Target, a YqcC-like domain-containing protein: MISAYWIYFYGGFVSQSIQVQQLLEQLIIALQQERLWLSEPPPVEAFNSTEPFCIDTMNFVQWLQFVFIARMQALLDAKVNLPTNASITPLAEEYFRMNGIKAPQVMEVLARLEQCLAQG

Starting design, an 81-residue minibinder: QSALQALYENYAETLNRLFDELIARLEELQEQFKASSDPDEKDRLIREFELEESKYEKERKKLRREYEKQLEELEKEAKSQ

The site centers on a glutamine-rich helical face of the target, running from Ile18 to Gln33. Target Ile18 and Ile29 offer hydrophobic surface, with the acidic Glu25 between them. In the starting design, binder helix 1 meets this face through Tyr8, Tyr11, Ala12, Leu15, Asn16 and Phe19, and also reaches the target's N-terminal segment. Binder helix 2 contributes Glu53, Tyr56, Arg60, Arg64 and Tyr67, with both arginines forming salt bridges to target Glu25.

All structures and binding effects described here are computed, and none has been tested in the laboratory. Each trial is compared with the parent sequence, meaning the best design up to that point.

## Trial 1: Y8H

Y8H greatly reduces predicted binding. Binder Tyr8, in helix 1, rests against target Gln32 and Gln33 at one end of the site. With histidine there, the binder cannot be placed reliably on the target. The smaller, more polar ring may cover the glutamine side chains less well, and Tyr8 is retained.

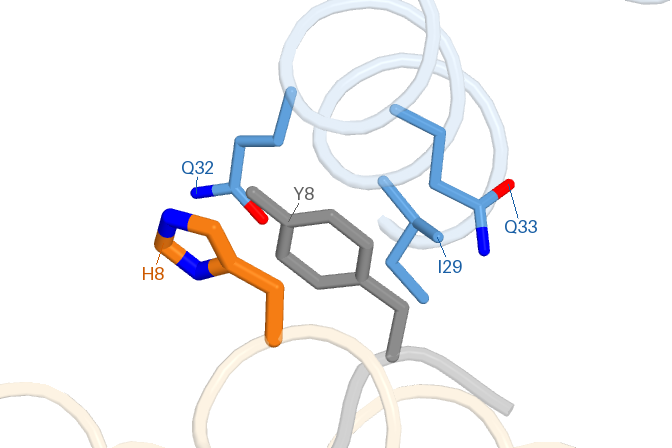
Y8H beside target Ile29, Gln32 and Gln33, with the old side chain in gray, the new one in orange and target residues in blue. The close-ups each come from a single predicted structure, whose polar contacts are dashed; the discussion ignores those that don't recur across predictions.

## Trial 2: Q5N and R60Q

Together, Q5N and R60Q are far inferior by the score. Binder Gln5 only grazes target Gln33, whereas Arg60 in helix 2 packs against and hydrogen-bonds to target Gln21 and pairs with Glu25. The variant has no dependable binding mode and is dropped. Loss of the salt bridge is the likelier cause, although the two substitutions are not tested separately.

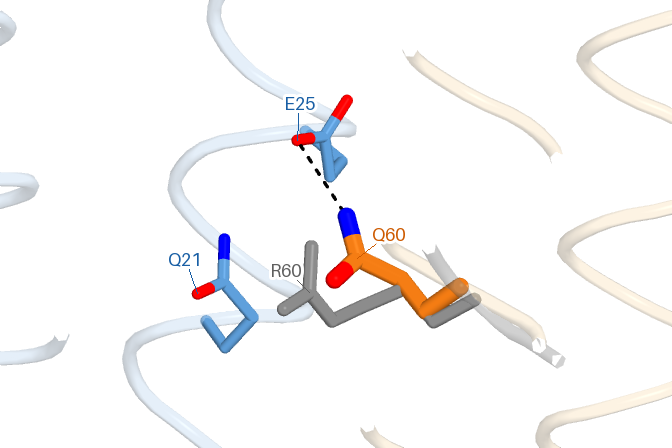
R60Q with target Gln21 and Glu25.

## Trial 3: E9F

Predicted binding is essentially unchanged by E9F. Like the glutamate it replaces in helix 1, the phenylalanine makes only glancing contact with target Gln33, so the ring apparently finds little to cover. The binder shifts and its Glu27 picks up target Phe13, without net benefit. The parent sequence stays the same.

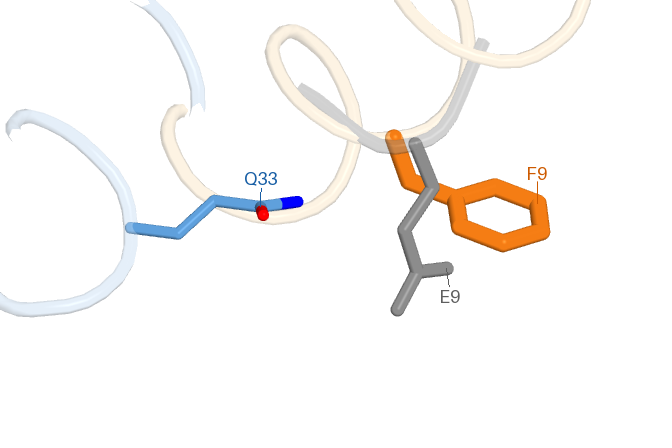
E9F with target Gln33.

## Trial 4: Y8D and L71V

Combining Y8D with L71V sharply reduces predicted binding. A short, charged side chain replaces the binder ring lying on target Gln32 and Gln33, while valine shortens a helix 2 leucine that only brushes Gln32. No reliable complex emerges, and neither substitution is kept. Given Y8H, position 8 is the stronger suspect, but L71V may contribute.

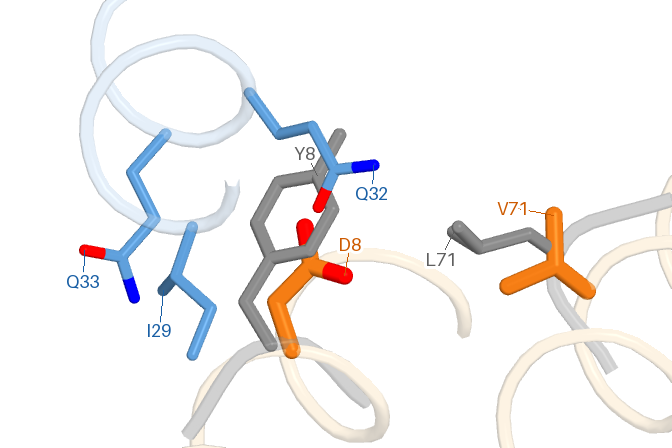
Y8D and L71V with target Ile29, Gln32 and Gln33.

## Trial 5: L15Y

The L15Y variant is far inferior by the score. Binder Leu15 sits in helix 1 at the middle of the interface, against target Glu25. With tyrosine, the placement of the binder becomes uncertain, perhaps because this central position has too little room for a long aromatic side chain. The substitution is discarded.

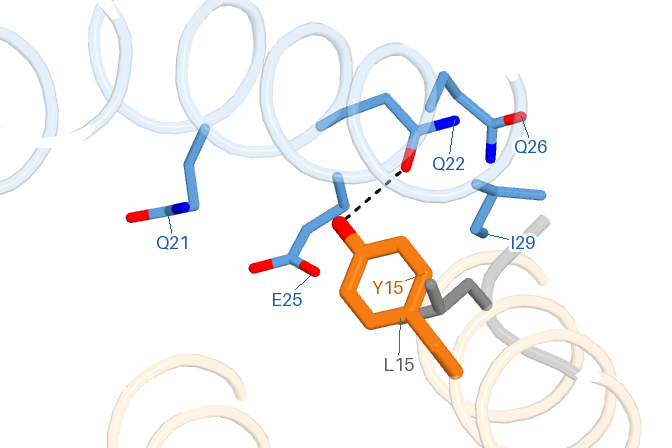
L15Y with target Gln21, Gln22, Glu25, Gln26 and Ile29.

## Trial 6: F19A

F19A reduces predicted binding and is not kept. Binder Phe19 in helix 1 touches both target Trp6 and Gln22, but alanine reaches only Gln22. The binder moves, bringing its Ile23 onto target Ile18 and its Phe33 and Ile46 onto Trp6. In exchange, binder Ala12 leaves target Ile29, binder Glu53 leaves Ile18, and binder Tyr56 loses its hydrogen bond to Gln22. The ring therefore seems to help seat the binder along the target helix.

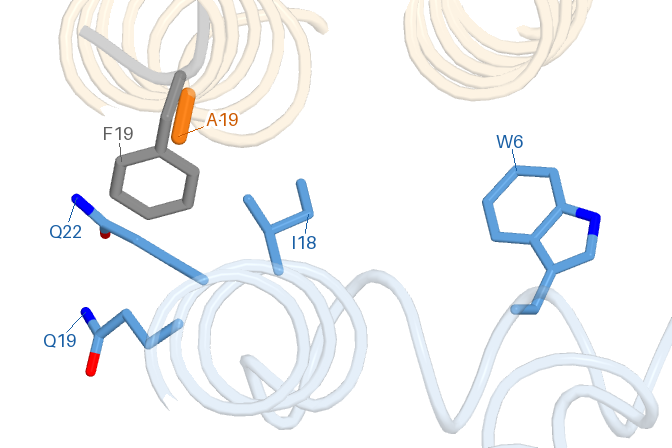
F19A with target Trp6, Ile18, Gln19 and Gln22.

## Trial 7: Y67G

With Y67G, predicted binding is greatly reduced. Binder Tyr67 in helix 2 both lies against target Gln32 and hydrogen-bonds to it. Glycine has no side chain for either role and also tends to destabilize helices, so both effects may be involved. The variant gives no trustworthy docked structure and is set aside.

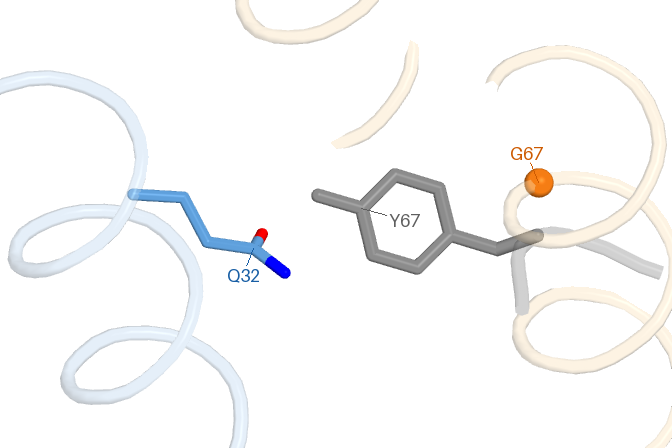
Y67G with target Gln32.

## Trial 8: L15N

L15N is inferior to the parent sequence by the score. The binder's new asparagine keeps the contact with target Glu25 and adds a hydrogen bond to Gln22, while the binder shifts position. A plausible reading is that burying a polar amide costs more than the new bond returns. Leucine is retained.

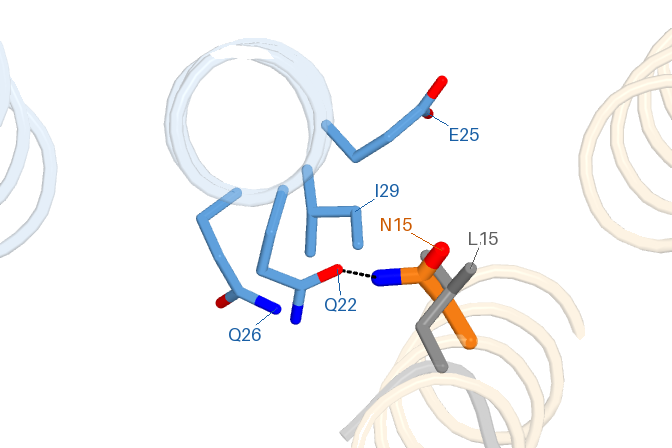
L15N with target Gln22, Glu25, Gln26 and Ile29.

## Trial 9: Y8R and Y56F

Predicted binding is strongly reduced when Y8R is paired with Y56F. The first puts a flexible, charged side chain where binder Tyr8 meets target Gln32 and Gln33. The second removes the hydroxyl linking binder Tyr56 to target Gln22, while preserving the ring that contacts Ile18 in the parent sequence. The modeled complex is too uncertain to show new contacts, and the loss cannot be assigned to either substitution. Both are dropped.

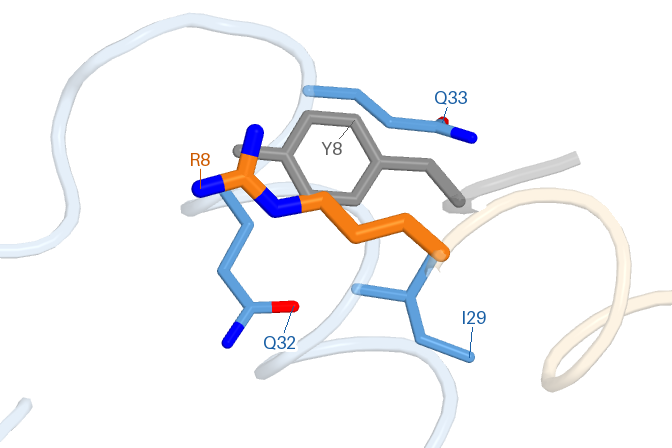
Y8R with target Ile29, Gln32 and Gln33.

## Trial 10: Y67N

By the score, Y67N is far inferior. Asparagine can form hydrogen bonds, but it may be too short to reach target Gln32 as binder Tyr67 does, and it lacks the ring's packing surface. Like glycine, it is also a poor helix former and leaves the binding mode unresolved. Tyr67 stays.

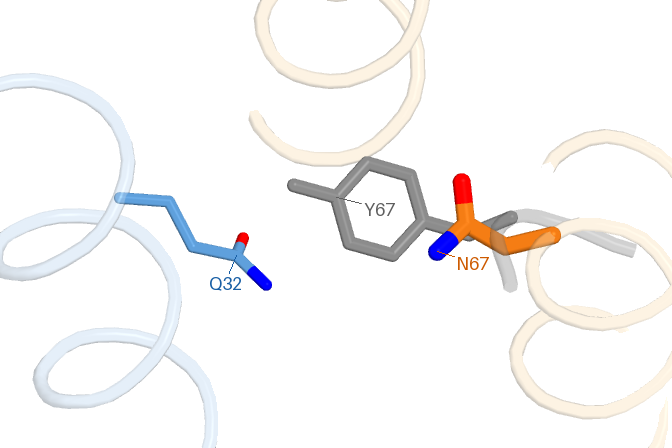
Y67N with target Gln32.

## Trial 11: I23F

I23F reduces predicted binding and is not carried forward. Binder Ile23 in helix 1 only skims target Trp6, whereas phenylalanine settles against target Val14. This hydrophobic pairing looks reasonable, so the contacts do not explain the decline.

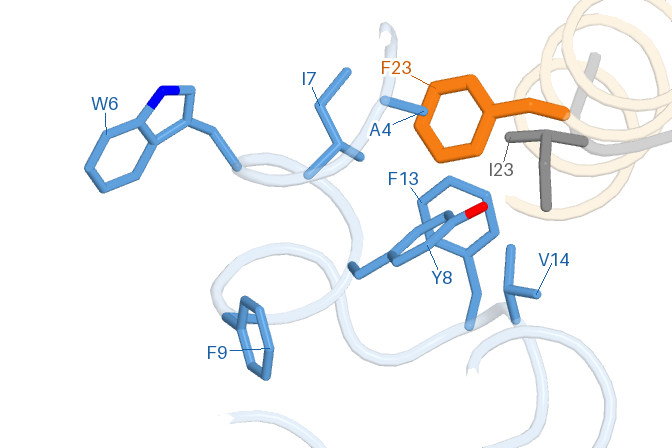
I23F with target residues including Trp6, Phe9, Phe13 and Val14.

## Trial 12: R64Y

R64Y causes a large reduction in predicted binding. Binder Arg64 in helix 2 forms a salt bridge with target Glu25 and a hydrogen bond with Gln73. Tyrosine cannot supply the positive charge, and the variant finds no well-defined position on the target. The result suggests that the arginine's charge and reach both matter, and it is retained.

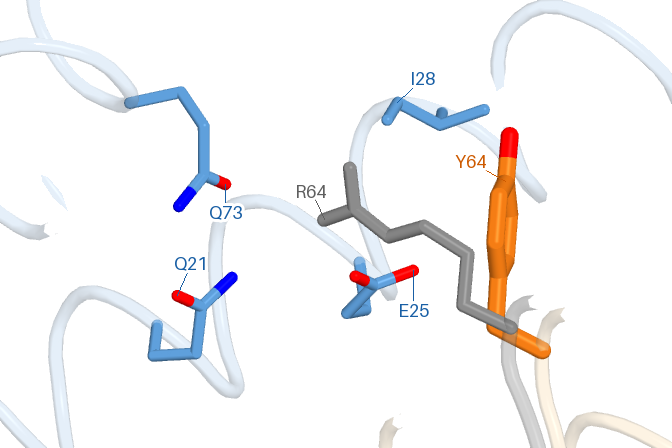
R64Y with target Gln21, Glu25, Ile28 and Gln73.

## Trial 13: L22Y

L22Y is far inferior by the score and is rejected. Binder Leu22 in helix 1 has marginal contact with target Ile18, and tyrosine packs against that residue more fully. The contacts do not account for the loss. One possibility is that the larger, partly polar side chain disturbs packing between the binder's own helices.

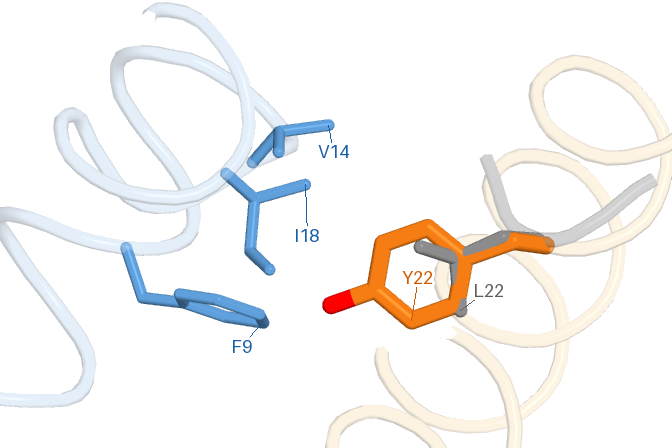
L22Y with target Phe9, Val14 and Ile18.

## Trial 14: A12S

A12S improves predicted binding. Binder Ala12 in helix 1 sits against target Ile29, and serine preserves that contact while adding a hydrogen bond to target Gln26. Elsewhere, hydrogen bonds are lost between binder Tyr56 and target Gln22 and between binder Arg60 and target Gln21. Serine may suit this spot because it is small enough to fit beside the isoleucine yet can engage a neighboring amide. The A12S variant becomes the parent sequence.

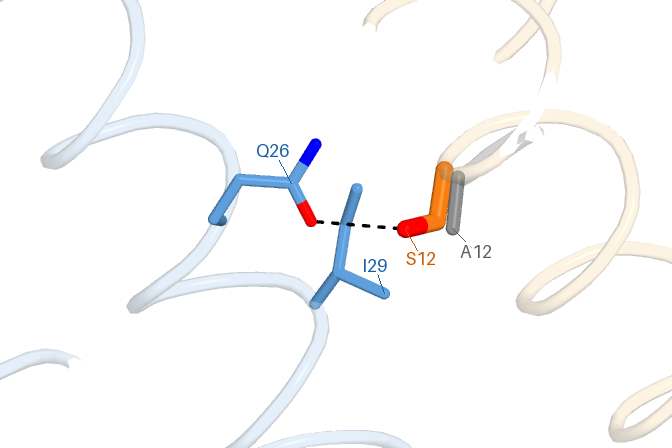
A12S with target Gln26 and Ile29.

## Trial 15: E50I

Adding E50I to the new parent sequence reduces predicted binding. Neither glutamate nor isoleucine at this helix 2 position makes a lasting contact with the target. The binder nevertheless shifts, bringing its Phe33 and Phe49 against target Phe9. These gains offer no direct explanation for the outcome, and Glu50 is kept.

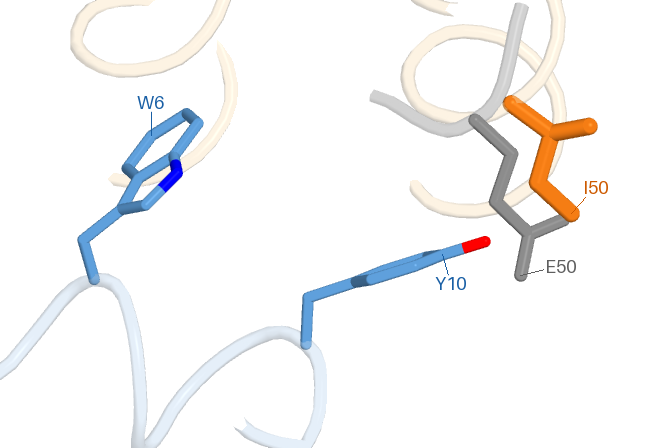
E50I with target Trp6 and Tyr10.

## Trial 16: K42R and E57D

The variant carrying K42R and E57D is inferior by the score. Both substitutions lie in helix 2 and conserve charge. Binder position 42 has no persistent target contact as either lysine or arginine, but Glu57 reaches target Ile18 and the shorter aspartate does not. That lost packing may explain the result, although an effect of K42R cannot be excluded. Neither is kept.

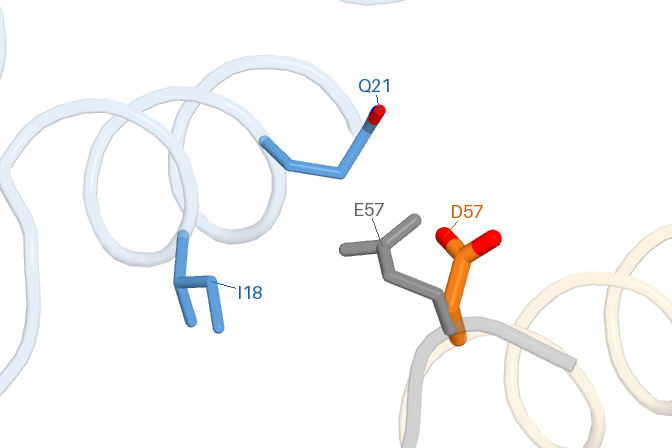
E57D with target Ile18 and Gln21.

## Trial 17: Y8I and L15V

Together, Y8I and L15V greatly improve predicted binding, and both are kept. Binder Ile8 takes over the tyrosine's contacts with target Gln32 and Gln33, and Val15 remains against target Glu25. As the binder repositions, its Arg60 regains the hydrogen bond to target Gln21 and packs against Glu25, and its Tyr67 gains packing against Gln32 relative to the parent sequence. Binder Ser12 loses its hydrogen bond to target Gln26, and binder Phe49 leaves target Trp6.

Smaller nonpolar side chains on helix 1 may allow helix 2 to seat more favorably. Neither substitution is tested alone, so the gain belongs to the pair.

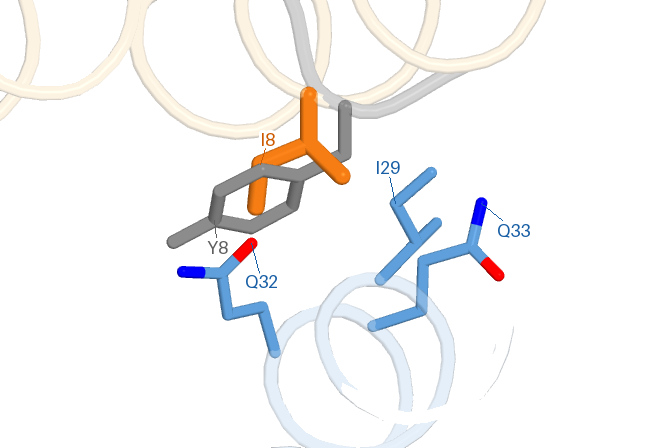
Y8I with target Ile29, Gln32 and Gln33.

## The final design and the target's preferences

The best design overall carries Y8I, A12S and L15V. Its predicted binding is greatly improved over the starting design, and its interface is modeled with confidence.

Final sequence: QSALQALIENYSETVNRLFDELIARLEELQEQFKASSDPDEKDRLIREFELEESKYEKERKKLRREYEKQLEELEKEAKSQ

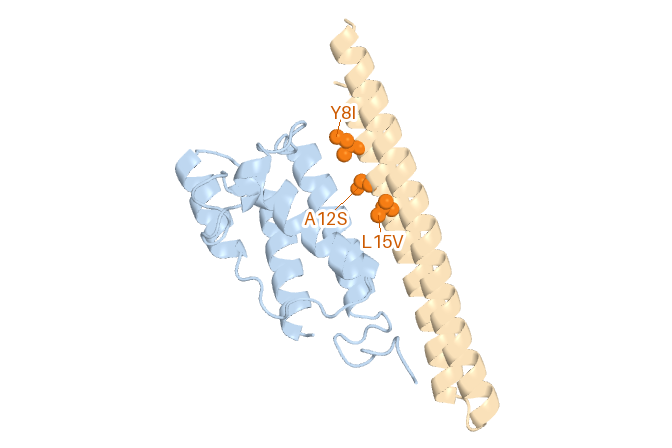
The whole final complex, with the target in pale blue, the binder in pale orange and the side chains changed by Y8I, A12S and L15V as orange spheres.

The predictions favor a binder that surrounds target Glu25 with complementary groups. Binder Arg60 and Arg64 supply salt bridges while also hydrogen-bonding to target Gln21 and Gln73, respectively, and binder Tyr11 adds a hydrogen bond to Glu25. Beside them, position 15 does best with an aliphatic side chain, valine in the final design, and worse with bulky tyrosine or polar asparagine.

Toward target Ile29, Gln32 and Gln33, the favored binder residues are a hydrophobic side chain such as isoleucine at position 8, serine at 12 and tyrosine at 67. Ser12 ends up touching Ile29 without its bond to Gln26, so that bond appears dispensable. At the other end, binder Phe19, Glu53, Tyr56 and Glu57 cover target Ile18, with a large side chain preferred at 19 and possibly the full length of glutamate at 57. The interface continues onto a target loop, where binder Ile23 and Leu26 meet Val14, and binder Glu27, Gln30 and Phe49 meet Phe13.

The predictions argue against replacing either central arginine, shortening Phe19 or Tyr67, placing histidine or a charged residue at position 8, or introducing tyrosine at 22, phenylalanine at 23 or isoleucine at 50. The evidence on Arg60 and on charge at position 8 comes only from paired substitutions. Added bulk or an extra contact does not reliably improve predicted binding, and the favored binder combines compact side chains at positions 8, 12 and 15 with intact charge pairing around target Glu25.